A tyrosine sits on a short strand of this helix-turn-helix domain protein from an unclassified Caudoviricetes virus, just ahead of a run of acidic residues. That pairing of an aromatic ring and negative charge is the surface facing our binder, a 114-residue nanobody.

The target: MIVFVIKHLSEEKGLSRYKLAKLAGISKPYLILLEDNKRMNPTLHVLESIANVLNVNVKKLFYSELDVEELREEMYRRIEVLGLDSKEVYEISQIIDLLLNVEGTFK

The starting nanobody: QVQLVESGGGLVQAEGSLRLSCLVSGDLFSESSLGWYRQAPGKQREFVARINPEGKARYADSVRGRFTISKDNSKKTLYLQMGSLQPEDTAVYYCRLKTEDSYWGQGTQVTVSS

The predicted pose of the binder on its target:
Amino acid sequence: MIVFVIKHLSEEKGLSRYKLAKLAGISKPYLILLEDNKRMNPTLHVLESIANVLNVNVKKLFYSELDVEELREEMYRRIEVLGLDSKEVYEISQIIDLLLNVEGTFK
Amino acid sequence: QVQLVESGGGLVQAEGSLRLSCLVSGDLFSESSLGWYRQAPGKQREFVARINPEGKARYADSVRGRFTISKDNSKKTLYLQMGSLQPEDTAVYYCRLKTEDSYWGQGTQVTVSS
């Protein structure tokens, strides 16, 4: 659903995984999961920390496979099949929140 | 500049098979999410399948088990193998390359006769 492009950016900048994780204040195992697209729920704060070390806007760290309208459609489908309180509905609502916060105005 | 060209559509009998191809120009292929969408007459475009850069596929419920998405990074080509086709699968099929932006092909017509 979300695809992280952190590995590509760190290689462009010449930063090792160790150095990026240390400077961003996260563990190296956690960074590896993000780079391999195996952790899908980082907080905006974690993403901002990584973006700051890489000197890029946070929205450059990832993209969504679905736009916001497609994500809303999928969320409604999951509610119908799995119920409002399901983990799968919560996960997609968090993705929508992330995309909207990144698209929000920061100066 | 990214261009996407679909091919492989046509007329097929119910229970038949087709393989769609989408050739992608430019350098975005291997790092993008790639997908197939379709639009039947009088209906909104709907998701069919997508494959992420790591090769993980996702399918619409209506096609799961009948369709297979795949890609070949060296040929910059996305595929959709469609099996057990039904008249309800009749639509124009579009390939999509998605990163921050979306890029779409022109579409290829698939018609399934009963």

All structures here are modeled, so every effect on binding is a prediction rather than a measurement. Numbering is sequential along each chain, with no antibody scheme. Each round mutates the incumbent, the best design so far, and only improvements carry forward.

Round 1. The binder's Pro53, in CDR2, rests against target Val3. With P53Y, is the binder predicted to become less sticky?

Result: Yes, far less sticky. No reliable binding pose emerges, perhaps because tyrosine lacks proline's compact, loop-restraining ring.

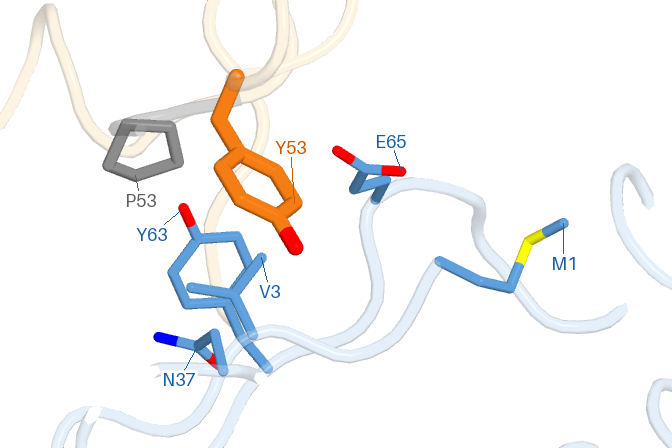
P53Y near target Val3, Asn37, Tyr63 and Glu65, with the old side chain gray, the new one orange and target residues blue. In every panel, a dashed line is a polar contact in that particular model; the text goes by what most predictions agree on, which may be fewer bonds.

Round 2. In the binder's CDR3, Lys98 hydrogen-bonds to the backbone of target Ser64 and leans on Glu65. Would you expect K98A to loosen the hold?

Result: Yes, the predicted hold loosens greatly, and the complex becomes uncertain. Alanine's methyl group cannot make that hydrogen bond and offers no charge to the acidic surroundings, which probably explains the loss.

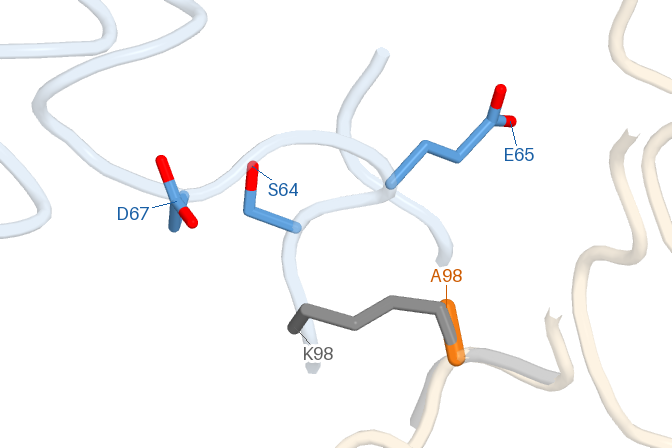
K98A laid onto the earlier pose, with target Ser64, Glu65 and Asp67.

Round 3. The binder's Thr99, also in CDR3, lies against target Tyr63. True or false: relative to the incumbent, T99N would favor modeled binding?

Result: False; it is predicted to disfavor binding. Asparagine's polar amide may suit the ring less well, though there is no dependable pose to check.

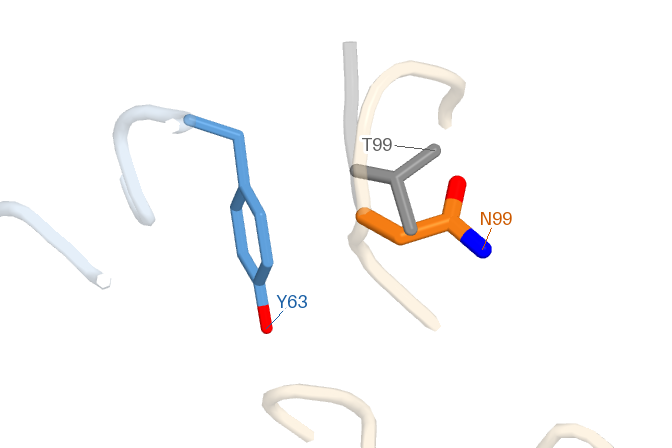
T99N beside target Tyr63.

Round 4. What does P53E, replacing the binder proline that touches target Val3, do to predicted affinity?

Result: It reduces it sharply, leaving the modeled placement unclear. A flexible, charged glutamate is plausibly a poor neighbor for a nonpolar valine.

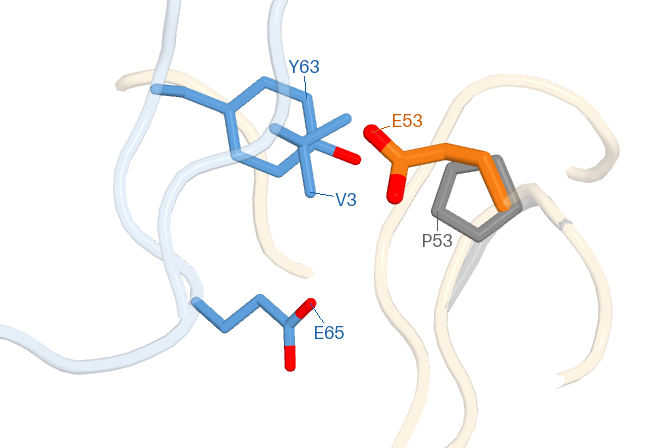
P53E laid onto the earlier pose, with target Val3, Tyr63 and Glu65.

Round 5. Arg96 in the binder's CDR3 forms a salt bridge with target Glu70. Does R96T make the modeled binder less sticky?

Result: Yes, much less, and no convincing pose is predicted. Threonine is short and neutral, so losing the charge pair is the likely cause.

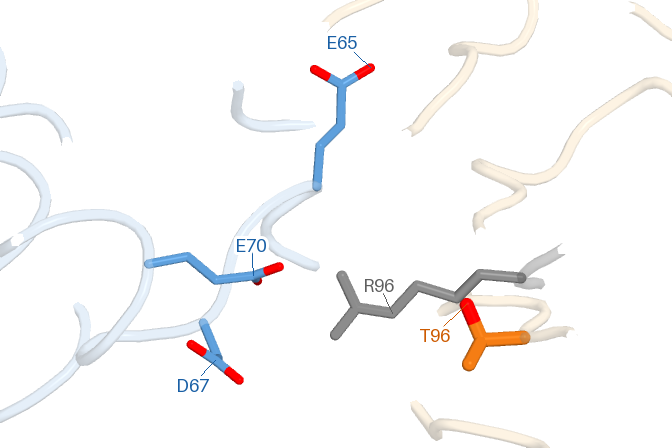
R96T with target Glu65, Asp67 and Glu70.

Round 6. Would you expect P53V, at the binder's contact with target Val3, to loosen the hold?

Result: Yes, the computed hold loosens greatly, with no trustworthy pose. Valine is small and nonpolar too, which suggests that proline contributes something more, such as its constraint on the backbone.

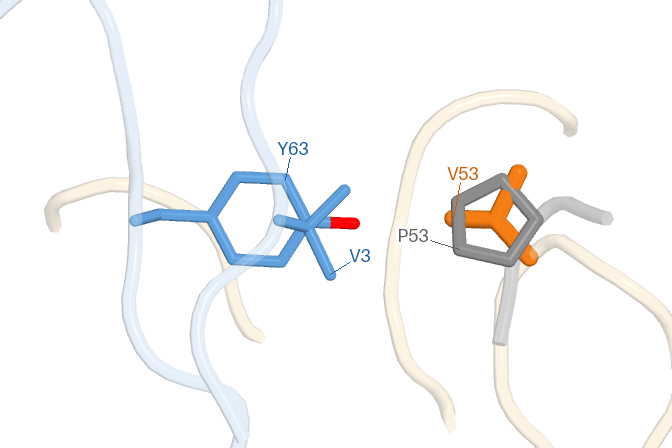
P53V with target Val3 and Tyr63.

Round 7. K98N replaces the binder lysine that reaches target Ser64 and Glu65. True or false: this would favor predicted binding?

Result: False; it strongly disfavors it, and the modeled arrangement is unresolved. Asparagine can donate hydrogen bonds, but probably lacks the reach and charge needed here.

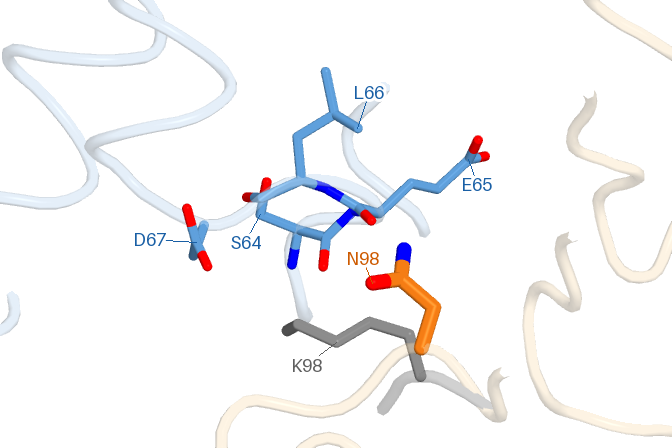
K98N laid onto the earlier pose, with target Ser64 through Asp67.

Round 8. T99V swaps a hydroxyl for a methyl on the binder residue touching target Tyr63. What does that do to affinity?

Result: Predicted affinity falls steeply, and no clear pose remains. The two side chains are nearly the same shape, and threonine's contacts do not explain so large a drop.

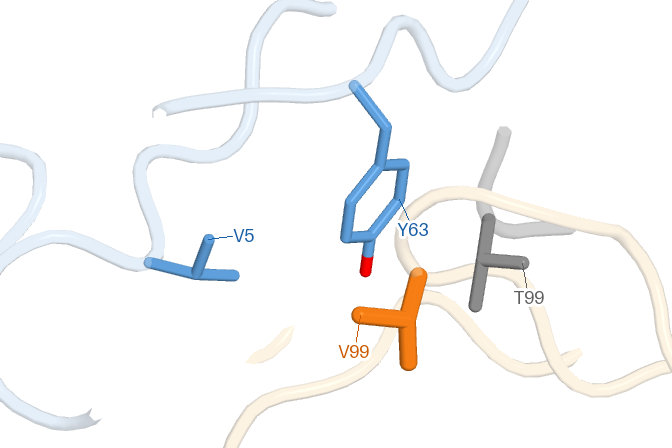
T99V with target Val5 and Tyr63.

Round 9. Ser32, in the binder's CDR1, only grazes target Tyr63. With S32A, is the binder predicted to become less sticky?

Result: No, it is predicted to be stickier, and S32A joins the incumbent. Alanine brushes the ring just as lightly, so the contacts leave this gain unexplained.

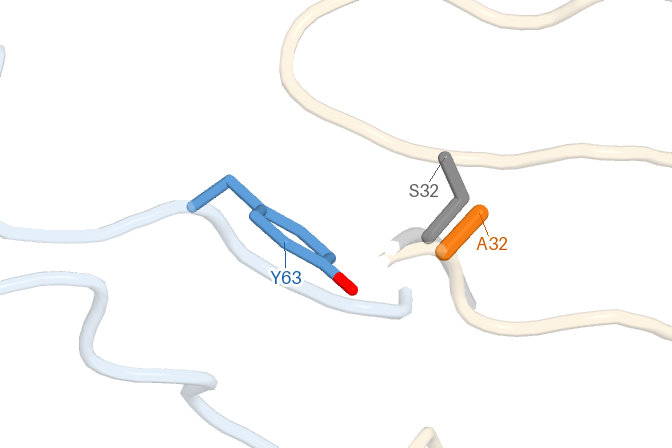
S32A beside target Tyr63.

Round 10. Arg50, in the binder's CDR2, lies along target Glu65 and forms a salt bridge with it. Would you expect R50E to loosen the hold?

Result: Yes, the predicted hold is far looser, with no settled pose. Reversing the charge likely turns attraction into repulsion.

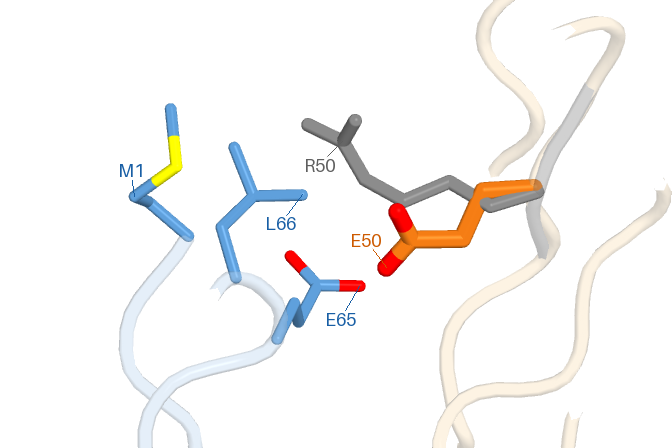
R50E laid onto the earlier pose, with target Met1, Glu65 and Leu66.

Round 11. True or false: T99P, replacing the binder threonine against target Tyr63, would favor modeled binding?

Result: False; it is predicted to disfavor binding heavily, and the binder cannot be placed reliably. Proline removes a backbone NH and restricts the chain, which may distort CDR3.

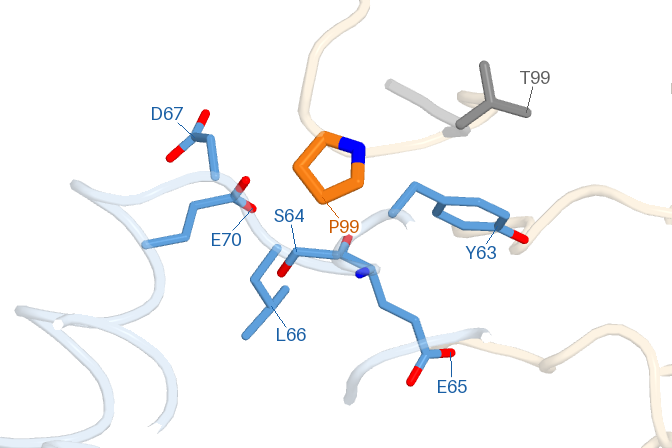
T99P laid onto the earlier pose, with target Tyr63 through Asp67 and Glu70.

Round 12. Ser33, in the binder's CDR1, makes a backbone hydrogen bond to target Tyr63, and both touches and hydrogen-bonds to Glu65. What does S33T do to predicted affinity?

Result: It raises it in the model, and S33T joins S32A in the incumbent. Thr33 keeps the backbone bond and adds packing and another hydrogen bond with Tyr63. It still touches Glu65 but no longer bonds to it. Elsewhere, binder Asn52 gains a hydrogen bond to target Glu65, binder Tyr37 settles against target Glu70, and binder Lys98 shifts its packing from target Glu65 to Asp67. The extra methyl seems to improve the fit while preserving a useful hydroxyl.

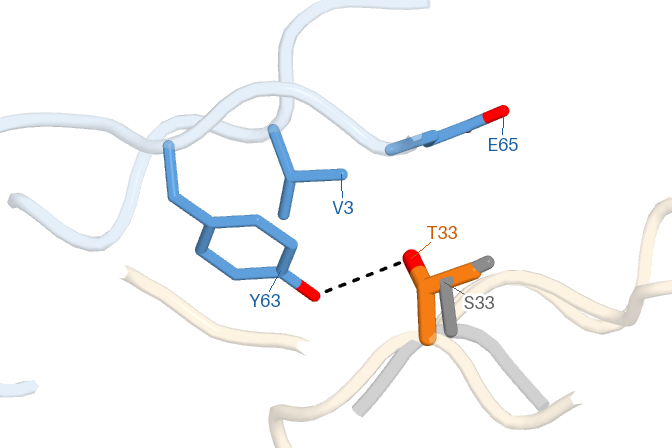
S33T with target Val3, Tyr63 and Glu65.

Round 13. Binder Lys98 now touches target Asp67 while bonding to the Ser64 backbone. Does K98R make the modeled binder less sticky?

Result: Yes, it is predicted to be less sticky. Arginine keeps the charge and both contacts, and also touches target Glu65. The contacts alone do not explain the loss, though its broader tip may fit less comfortably.

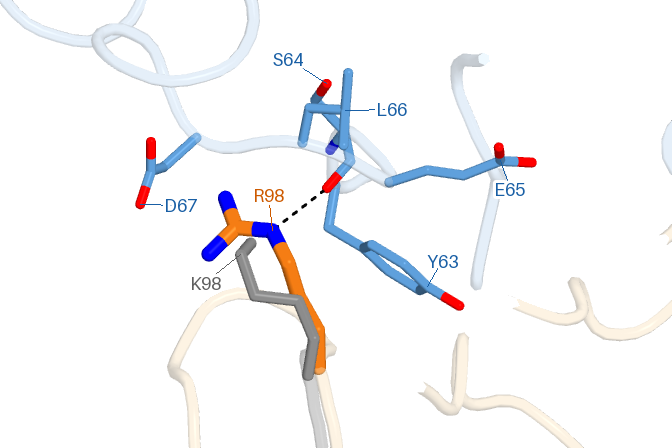
K98R with target Tyr63 through Asp67.

Round 14. Would you expect T99K, where the binder's threonine meets target Tyr63, to loosen the hold?

Result: Yes, the computed hold loosens greatly. Lys99 still meets the ring, but binder Glu100 loses a salt bridge to target Lys60, binder Glu54 its hydrogen bond to target Asn37, and binder Tyr37 its packing with target Glu70. The long, charged side chain may unsettle the wider interface.

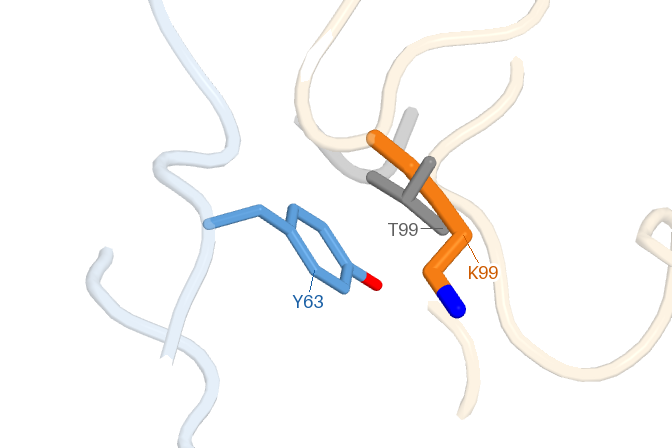
T99K beside target Tyr63.

Round 15. True or false: P53F, replacing the binder proline beside target Val3, would favor predicted binding?

Result: False; modeled binding suffers badly. Phe53 touches target Val3 and Asn37, but the salt bridge from binder Arg50 to target Glu65 disappears, as does the hydrogen bond from binder Glu54 to Asn37. The new ring appears to gain contact at its neighbors' expense.

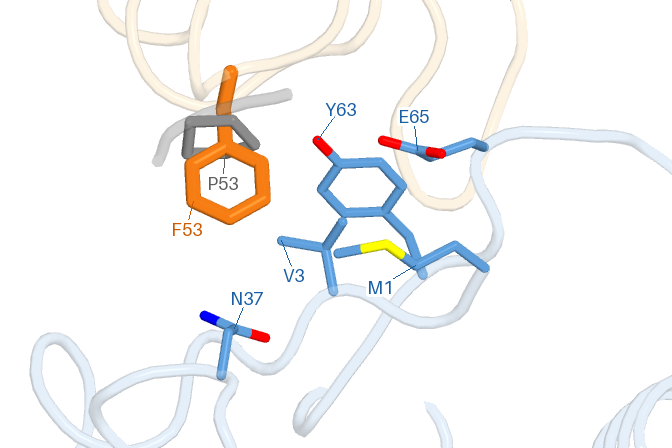
P53F with target Val3, Asn37, Tyr63 and Glu65.

Round 16. K98T removes the binder lysine that engages target Ser64 and Asp67. What does it do to affinity?

Result: It greatly reduces predicted affinity and leaves the pose in doubt. Like alanine and asparagine, threonine is short and uncharged, reinforcing the idea that reach and charge matter here.

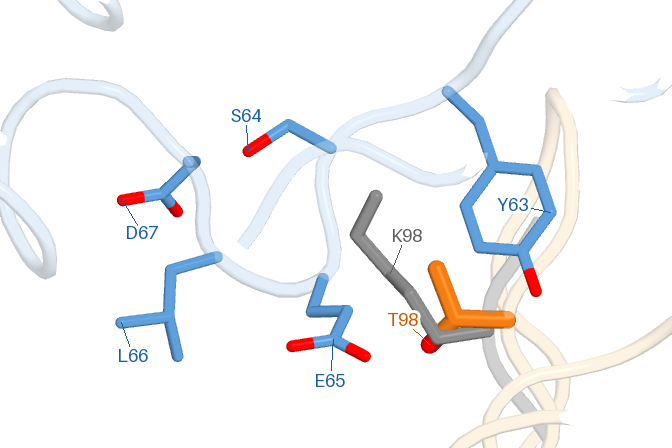
K98T with target Tyr63 through Asp67.

Round 17. With T99L, replacing the threonine next to target Tyr63, is the binder predicted to become less sticky?

Result: No, it is modeled as about equally sticky, so the incumbent stays. Leucine keeps the ring contact, while binder Lys98 loses its packing with target Asp67. A hydroxyl is apparently dispensable here, at least in this incumbent, which differs from the design in which valine was tried.

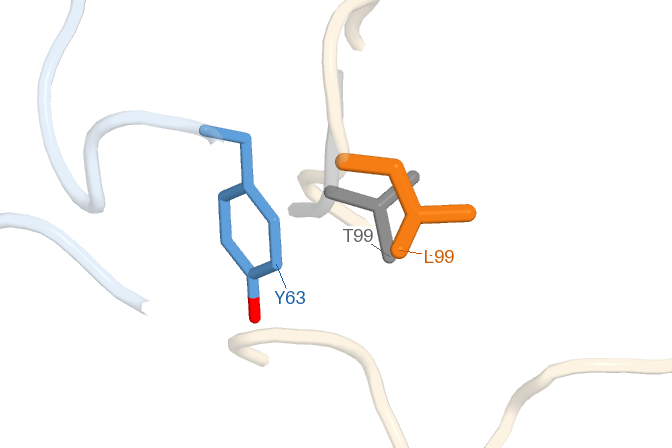
T99L beside target Tyr63.

Round 18. Glu31, in the binder's CDR1, makes a backbone hydrogen bond to target Tyr63. Would you expect E31I to loosen the hold?

Result: No, it tightens the predicted hold, and E31I is kept. The backbone bond survives, and isoleucine nestles against target Val5 and His8. A branched hydrocarbon probably suits that valine and ring better than a carboxylate does.

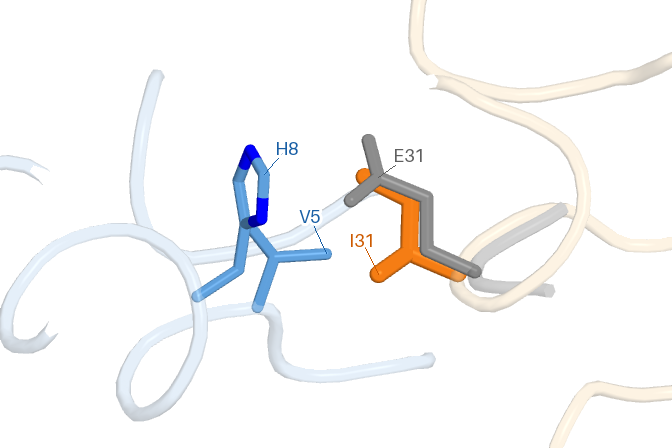
E31I with target Val5 and His8.

The best design overall carries E31I/S32A/S33T. It is predicted to bind far better than the start, with moderate confidence in the modeled interface.

Its sequence: QVQLVESGGGLVQAEGSLRLSCLVSGDLFSIATLGWYRQAPGKQREFVARINPEGKARYADSVRGRFTISKDNSKKTLYLQMGSLQPEDTAVYYCRLKTEDSYWGQGTQVTVSS

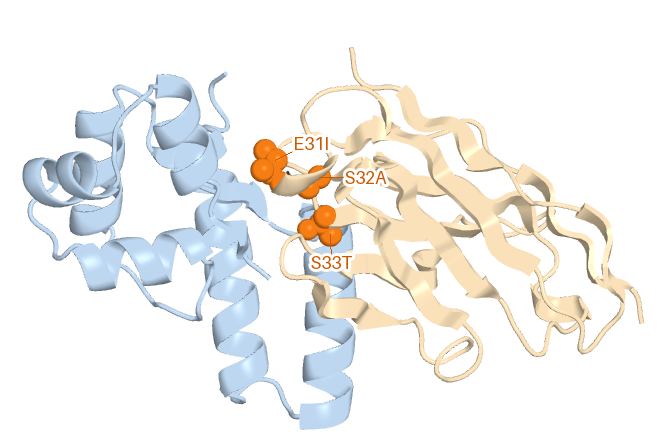
The final complex, with the target pale blue, the binder pale orange and the E31I/S32A/S33T side chains as orange spheres.

So what does this target want? Around its Tyr63, the predictions favor a close-fitting CDR1: a hydrophobic isoleucine at binder position 31 to reach target Val5 and His8, alanine at 32, and threonine at 33 for hydrogen bonding. At binder position 99, threonine or leucine serves against the ring, while asparagine, valine, proline and lysine fare worse.

Along the target's acidic stretch of Glu65, Asp67 and Glu70, the predictions favor long, positive side chains: binder Arg50, Arg96 and specifically lysine at 98. In the final model, binder Tyr37 and Asn52 add hydrogen bonds there, and binder Glu100 pairs with target Lys60, though none of these three is tested by mutation. The changes to avoid, by these predictions, are shortening the positive side chains, removing or reversing their charge, and replacing binder Pro53 against target Val3, where aromatic, acidic and small nonpolar substitutes all fall far short.